Scientist: The surface this nanobody covers belongs to a phage protein, and takes in a short strand, nearby loops and a helical patch. Here are the starting sequences.

Target: MAKHITIKVPGKHPQTGELTTFELKGQRMDIDIGGQAVPFLIHGRGIGTSLTHIPSGYRIALLGGWLTARYAIPENKPSRATCAQMAIARLVAQYGSRHLLDRLNCKPVINEMADCAR

Nanobody: ELQLVESGGGLVQAGGSLTVSCAASGFIFRIIAMGWSRQAPGKERELVAMINSGGITSYADTVEGRFTISRDNAKNTLYLQMNSLKPEDTAMYYCVAFATPDPSEPFIIYDYWGQGTQVTVSG

Here is the predicted structure of the unmutated complex.
Amino acid sequence: MAKHITIKVPGKHPQTGELTTFELKGQRMDIDIGGQAVPFLIHGRGIGTSLTHIPSGYRIALLGGWLTARYAIPENKPSRATCAQMAIARLVAQYGSRHLLDRLNCKPVINEMADCAR
Amino acid sequence: ELQLVESGGGLVQAGGSLTVSCAASGFIFRIIAMGWSRQAPGKERELVAMINSGGITSYADTVEGRFTISRDNAKNTLYLQMNSLKPEDTAMYYCVAFATPDPSEPFIIYDYWGQGTQVTVSG
């Protein structure tokens, strides 16, 4: 079941420099961090593939190198979901799940969760 | 502060070549992943090339084989060599830095963008 949704992300207006929001479309994937299912968006393609925290719209990982360059990843090309899990595992290993959750959860919510009824 | 200034855009004939540059300051350039994004009127932004701190490059399918991204860490400068240009490459091209400037949140990757440089391909 593909759960393709559109979310807002914060960014800087390229012509004026003003803070604004942009729309991104991607695949929702919930990832467990410290016992909490945290919703992420896998979006982009090829080198631009990224992992974004849905409630806040902040990008927390660049997945492109994992998907497109064998030098930095396993011999087999891993799935987008596997790359997202590995990226989160790296952050948890580096910062701890509690700290990561606290920082993500304190961000202003820009996206209300889409009902994933699935 | 963090600044990205693109240059080198212009009008070029289809099939031609052009190099755009990005002068960067206000951060430690050599440790930051950099990229080029483009946006044509009425279209979504597209990240077309990325280069990490170790020099590993990746390209969007739409430009692979025609565009080459490179960086000069001594000059804090990012380049995009565009060959075999097509009218559909017409866009505003933005230098992008994927940086974590807030030491209290070192895992959030912010997109920093320059003002852009216009590339117009006629033909």

How do they meet?

Colleague: Mostly through the binder's CDR3 loop, which lies along the target's strand and reaches the helical patch. Every structure and binding effect here is computed, not measured. Numbering is sequential along each chain and follows no antibody scheme.

Scientist: The first design has threonine in place of Ile28, arginine in place of Ser58 and tryptophan in place of Phe107. What happens?

Colleague: Ile28 has no steady contact, Ser58 touches target Ile47, and Phe107 nestles among target Leu91, Tyr95, Leu100, Arg103 and Leu104. Predicted affinity rises, making this the working design. Arg58 hydrogen-bonds to the backbone of target Gly65 and meets Trp66, Trp107 trades target Leu104 for His99, and Thr28 stays uninvolved. Arginine's reach may help, though no mutation is isolated.

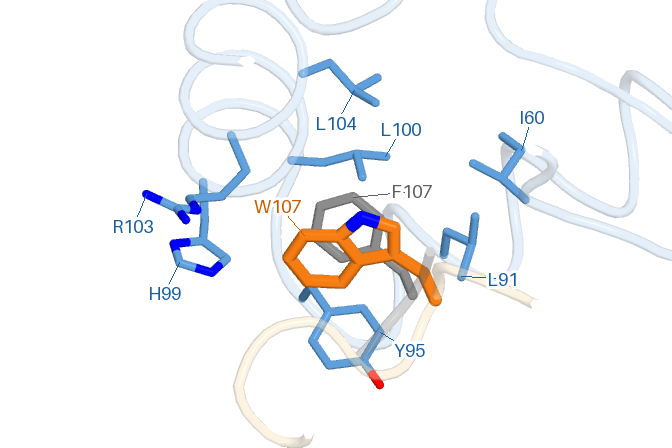
Tryptophan (orange) in place of Phe107 (gray), with target residues including Tyr95 and His99 in blue. Here and below, any dashes link polar atoms that lie close in one sampled model; the text goes by what most predictions agree on, which may be fewer bonds.

Scientist: What about aspartate in place of both Arg58 and Tyr110?

Colleague: Arg58 contacts target Gly65 and Trp66, while Tyr110 rests against target Tyr58. Predicted affinity falls sharply. No reliable binding arrangement emerges, so I can only infer that short, acidic side chains cannot replace those contacts.

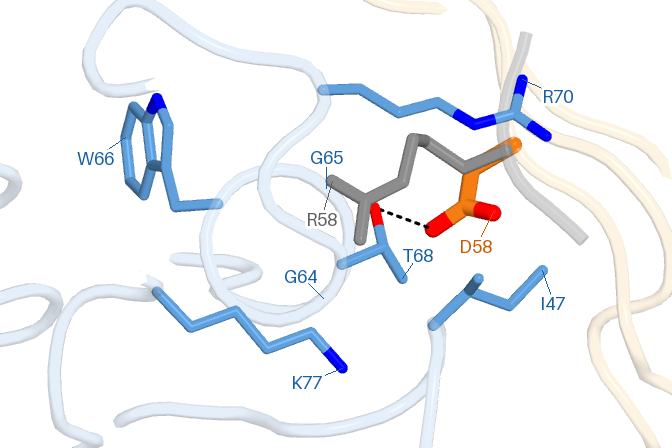
Aspartate in place of Arg58, near target Gly65 and Trp66.

Scientist: And tyrosine in place of Ala33, glutamate in place of Phe98 and phenylalanine in place of Trp107?

Colleague: Ala33 touches target Trp66, Phe98 touches target Leu62, and Trp107 covers the helical patch. This is a poorer predicted binder, with uncertain placement. Phenylalanine already fits at 107 in the starting design, so crowding at 33 or a charge beside leucine seems likelier to be responsible.

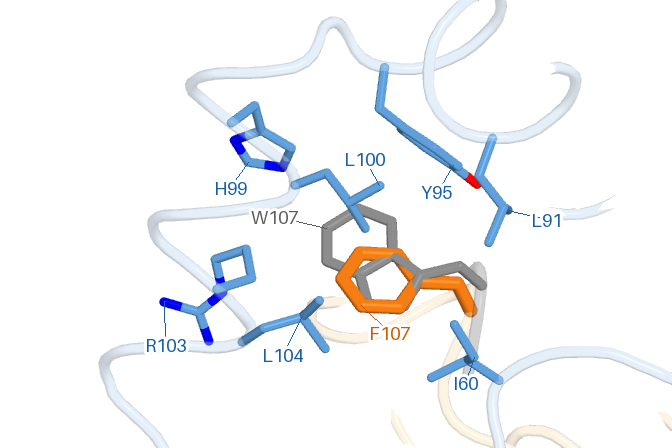
Phenylalanine in place of Trp107, beside target Tyr95 and Leu100.

Scientist: How does tryptophan in place of Pro106 fare, with glutamate in place of Ile109?

Colleague: Pro106 leans on target Tyr95. Ile109 forms backbone hydrogen bonds with target Arg59 and lies against Ile60 and Ala61. The design is expected to be a much weaker binder. Its contacts are unresolved, but burying a charge against that nonpolar stretch is probably costly, and losing proline may loosen the loop.

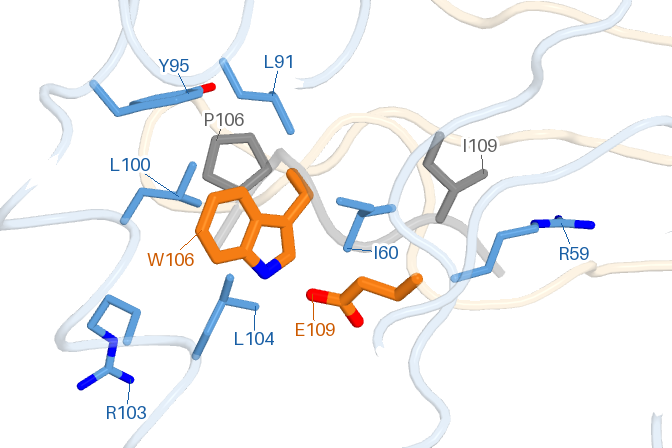
Glutamate in place of Ile109 and tryptophan in place of Pro106, overlaid on the earlier pose near target Ile60 and Tyr95.

Scientist: Suppose we have serine in place of Ile56, leucine in place of Pro106 and arginine in place of Tyr110.

Colleague: Ile56 grazes target Trp66, while Pro106 and Tyr110 meet target Tyr95 and Tyr58 respectively. Predicted affinity decreases. Packing against those aromatic rings may suffer, but without a dependable structure I cannot single out a mutation.

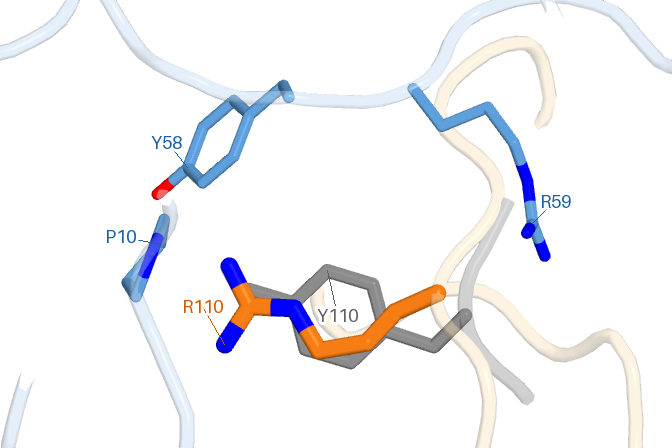
Arginine in place of Tyr110, near target Tyr58 and Arg59.

Scientist: What does methionine do in place of each of Phe98, Pro106 and Trp107?

Colleague: Those residues cover the target's Leu62, Tyr95 and wider helical patch. Predicted affinity falls a long way, and the binder's position becomes unclear. Methionine is hydrophobic too, which suggests that the shape and rigidity of at least one ring matter.

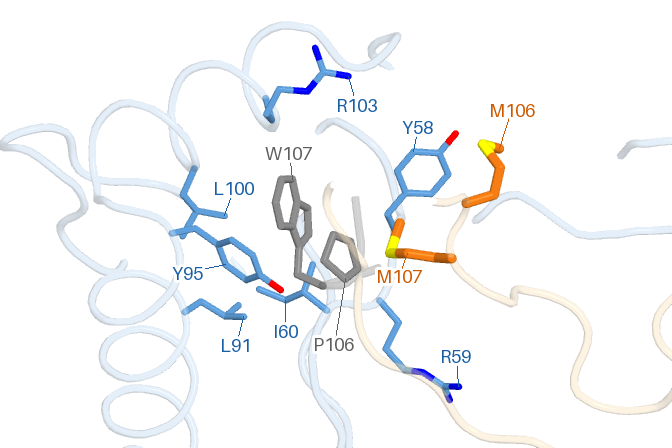
Methionine in place of Trp107 and Pro106, overlaid on the earlier pose near target Tyr95 and Leu100.

Scientist: Consider lysine in place of Arg58, glycine in place of Glu105 and glutamine in place of Ile109.

Colleague: Arg58 bonds to target Gly65, Glu105 forms salt bridges with target Arg103 and Lys107, and Ile109 lies along the strand. The result is a far poorer predicted binder with no trustworthy pose. A polar amide at 109 plausibly suits the strand badly, although the other mutations may contribute.

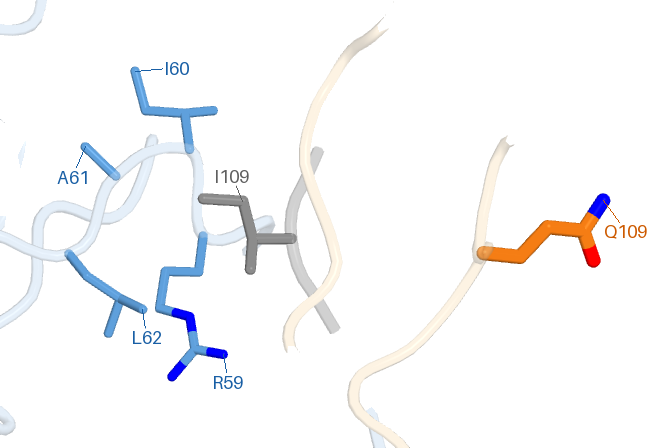
Glutamine in place of Ile109, overlaid on the earlier pose beside target Ile60 and Ala61.

Scientist: What follows from proline in place of both Ile51 and Ile109, plus aspartate in place of Phe98?

Colleague: Ile51 brushes target Trp66, Phe98 meets target Leu62, and Ile109 pairs with the backbone of target Arg59. Predicted affinity decreases greatly, leaving the contacts uncertain. Proline lacks a backbone amide hydrogen and could disrupt strand pairing, while aspartate offers leucine little nonpolar surface.

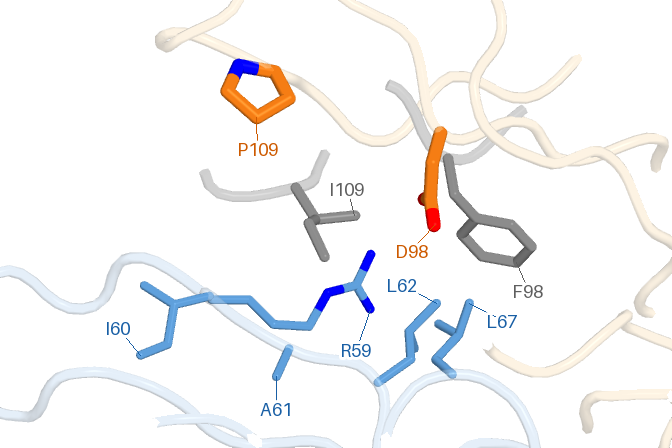
Proline in place of Ile109 and aspartate in place of Phe98, overlaid on the earlier pose near target Arg59 and Leu62.

Scientist: And tryptophan in place of Arg58, leucine in place of Trp107 and tyrosine in place of Ile109?

Colleague: The old residues contact, in order, the target's Gly65 and Trp66, its helical patch, and its strand. This is predicted to diminish binding severely. No clear pose explains why, but the new rings may be too bulky and leucine may cover too little.

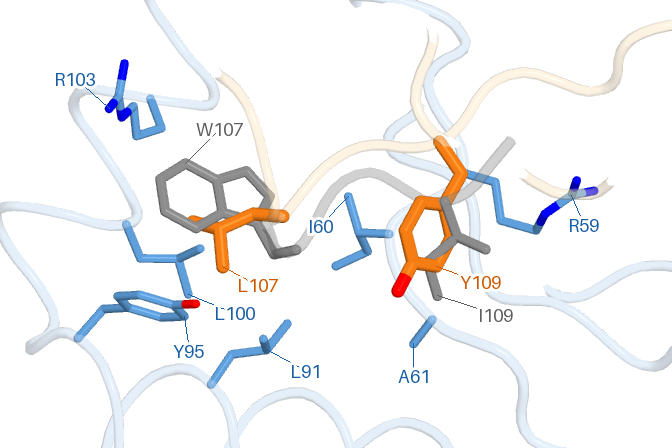
Leucine in place of Trp107 and tyrosine in place of Ile109, near target Ile60 and Tyr95.

Scientist: What about tryptophan in place of Phe98, with arginine in place of both Ile108 and Tyr110?

Colleague: Phe98 touches target Leu62, and the other two touch target Tyr58. Predicted affinity rises sharply, and this becomes the working design. The binder shifts, with Trp98 spanning target Arg59 and Leu62, and Ile109 also resting against that arginine. Arg108 keeps target Tyr58, while Arg110 approaches the like-charged target Lys12. Binder Ala33 and Arg58 lose their packing against target Trp66 and Gly65 respectively. Broader coverage of the strand may explain the gain, but the three mutations share the credit.

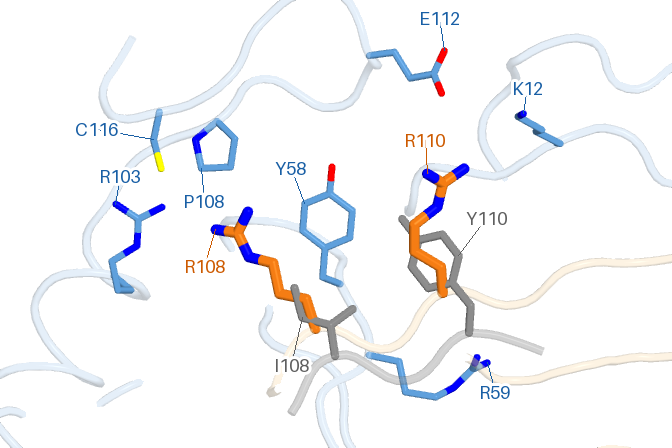
Arginine in place of Ile108 and Tyr110, near target Lys12 and Tyr58.

Scientist: From there, what comes of serine in place of Arg58, phenylalanine in place of Trp107 and proline in place of Arg110?

Colleague: Arg58 now touches target Ile47, Trp107 covers the helical patch, and Arg110 sits near target Lys12. We get a much poorer predicted binder. In a shifted pose, Ser58 keeps target Ile47 and hydrogen-bonds to Thr68, Phe107 misses target Leu91, and Pro110 has no stable partner. Proline might distort the loop beside the strand pairing, but the contacts leave the cause open.

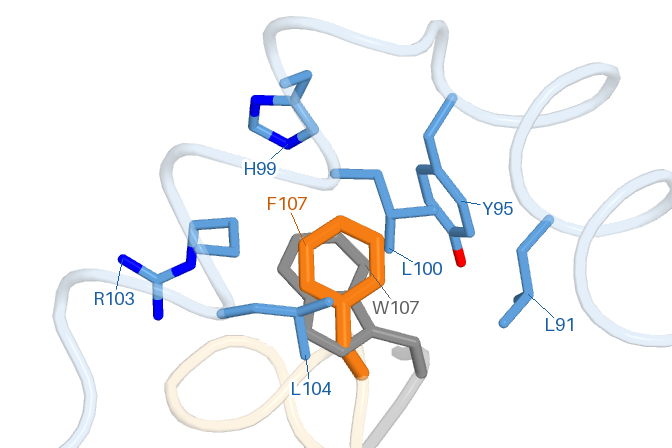
Phenylalanine in place of Trp107, with target Leu91, Tyr95 and His99.

Scientist: How about phenylalanine in place of Arg58 and valine in place of Ile109?

Colleague: Arg58 meets target Ile47, and Ile109 spans the target strand from Arg59 to Leu62. Predicted affinity falls steeply. The binder moves, bringing Phe58 against target Gly65. Val109 retains the backbone bond but loses target Ala61 and Leu62. Even one carbon may matter here, though the mutation at 58 could also be responsible.

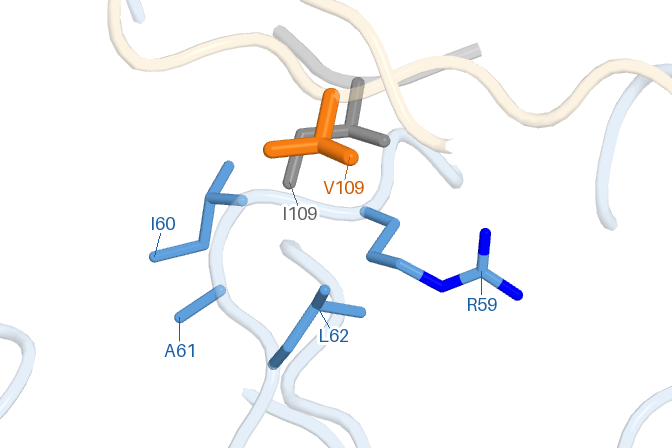
Valine in place of Ile109, along target Arg59 to Leu62.

Scientist: Take tryptophan in place of Arg58, leucine in place of Tyr59 and glutamate in place of Asp111.

Colleague: Binder Arg58 contacts target Ile47, which binder Tyr59 only skims, and Asp111 forms a salt bridge with target Arg59. This is expected to be a far weaker binder, and its placement is unreliable. Bulk at 58 may interfere, or the longer acid may misalign the salt bridge.

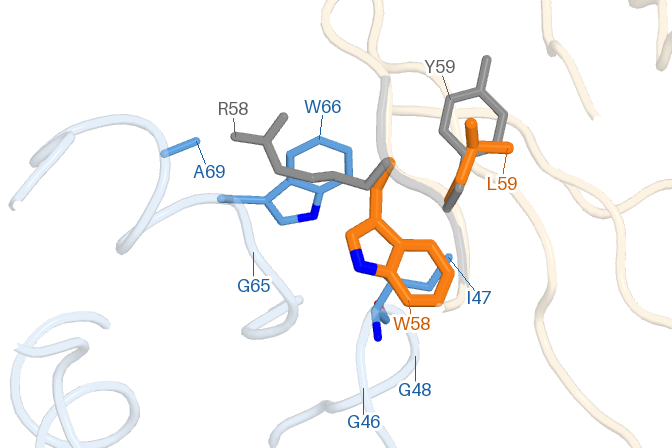
Tryptophan in place of Arg58 and leucine in place of Tyr59, overlaid on the earlier pose near target Ile47 and Trp66.

Scientist: What happens with phenylalanine in place of Trp107 and isoleucine in place of Arg108?

Colleague: Trp107 sits on the helical patch, and Arg108 on target Tyr58. Restoring these starting residues is predicted to boost binding, giving a new working design. Phe107 gives up target His99 but keeps the other contacts. Ile108 touches target Tyr58 and Lys107, and Glu105 gains packing against target Arg103. The pair may let the loop settle more snugly, and tryptophan is evidently not required at 107.

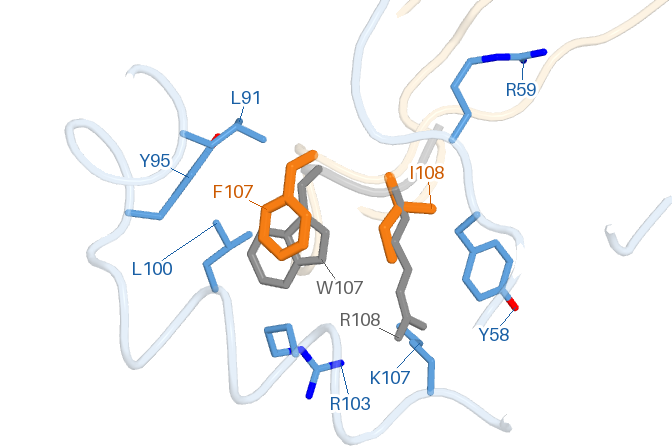
Phenylalanine in place of Trp107 and isoleucine in place of Arg108, near target Tyr58, Tyr95 and Lys107.

Scientist: And serine in place of Asn52, with asparagine in place of both Arg58 and Glu105?

Colleague: Asn52 touches target Trp66. Arg58 now meets target Ile47 and Ala69 and bonds to Gly65, while Glu105 bridges to target Arg103 and Lys107. Predicted affinity is about unchanged, so the working design stays. Ser52 has no steady contact, Asn58 hydrogen-bonds to target Thr68, and Asn105 only brushes the two basic residues. Ile109 gains target Leu62 as Trp98 loses target Arg59. The new contacts may offset the losses, or those salt bridges may add little.

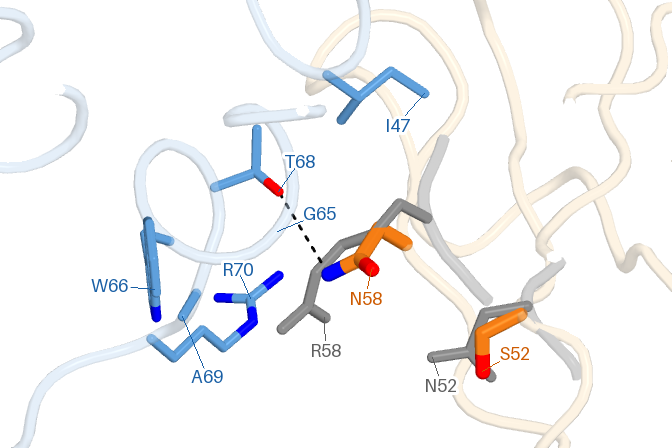
Asparagine in place of Arg58 and serine in place of Asn52, near target Trp66 and Thr68.

Scientist: What of threonine in place of Arg58 and glutamate in place of Ile109?

Colleague: Arg58 holds the backbone of target Gly65, and Ile109 lies against target Arg59, Ile60 and Ala61. Predicted affinity decreases drastically, with no convincing arrangement. As with the earlier glutamate at 109, a charge in a nonpolar spot is a likely cause, though again it is not isolated.

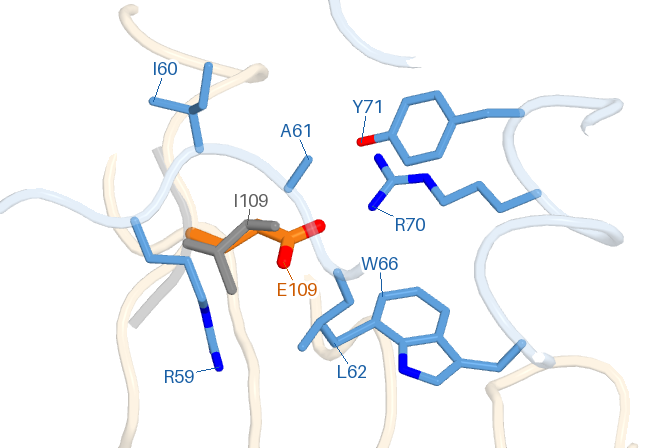
Glutamate in place of Ile109, beside target Ile60 and Ala61.

Scientist: How do glutamate in place of Ile56 and aspartate in place of Tyr59 turn out?

Colleague: Ile56 has no lasting contact, and binder Tyr59 grazes target Ile47. Predicted affinity holds roughly level, and neither mutation is kept. Glu56 skims target Trp66, Asp59 skims target Ile47, and Arg58 trades that isoleucine for the tryptophan. These positions probably tolerate charge because they lie at the rim.

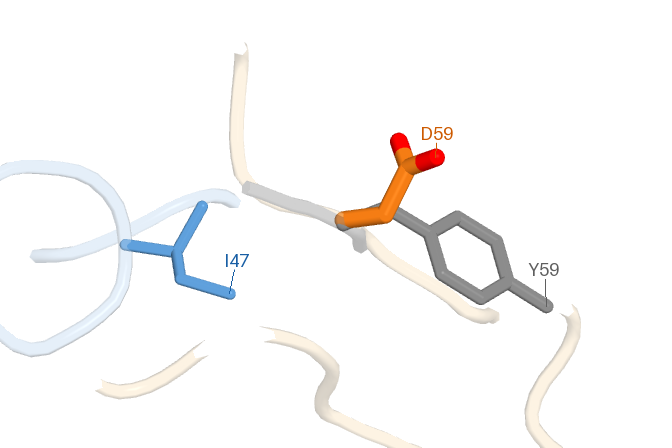
Aspartate in place of Tyr59, near target Ile47.

Scientist: Which design is best overall?

Colleague: The working design, with threonine in place of Ile28, arginine in place of Ser58, tryptophan in place of Phe98 and arginine in place of Tyr110. It is expected to be a much stronger binder than the start, and its interface is confidently modelled.

Its sequence: ELQLVESGGGLVQAGGSLTVSCAASGFTFRIIAMGWSRQAPGKERELVAMINSGGITRYADTVEGRFTISRDNAKNTLYLQMNSLKPEDTAMYYCVAWATPDPSEPFIIRDYWGQGTQVTVSG

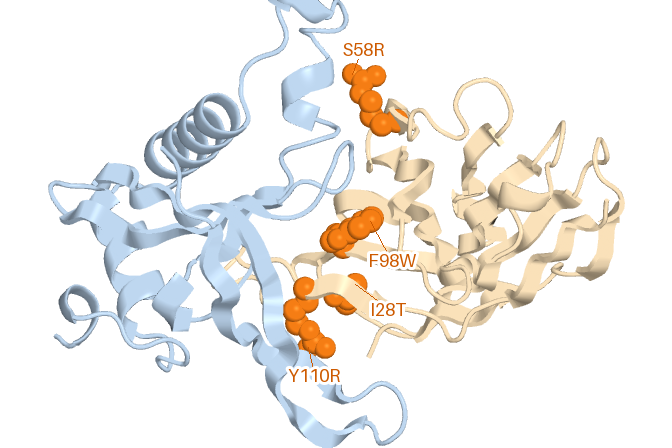
The final complex, with the target pale blue, the binder pale orange and side chains that differ from the start as orange spheres.

Scientist: So what does this target want from a binder?

Colleague: The predictions favor a CDR3 that pairs with the backbone of target Arg59 and covers the neighboring nonpolar surface. That means isoleucine at binder position 109, where every replacement comes in a much poorer predicted binder, though always alongside other mutations. They also favor an aromatic ring at 98, tryptophan in the best design, and Asp111 opposite target Arg59. Binder Pro106 and an aromatic residue at 107 suit the helical patch, with Ile108 against target Tyr58. At binder position 58, arginine or asparagine can supply a hydrogen bond.

The designs to avoid carry acids at binder positions 98 or 109, proline at 109 or 110, aromatic rings at 58, or nonaromatic side chains at 107. There appears to be more freedom at binder positions 52, 56, 59 and 105.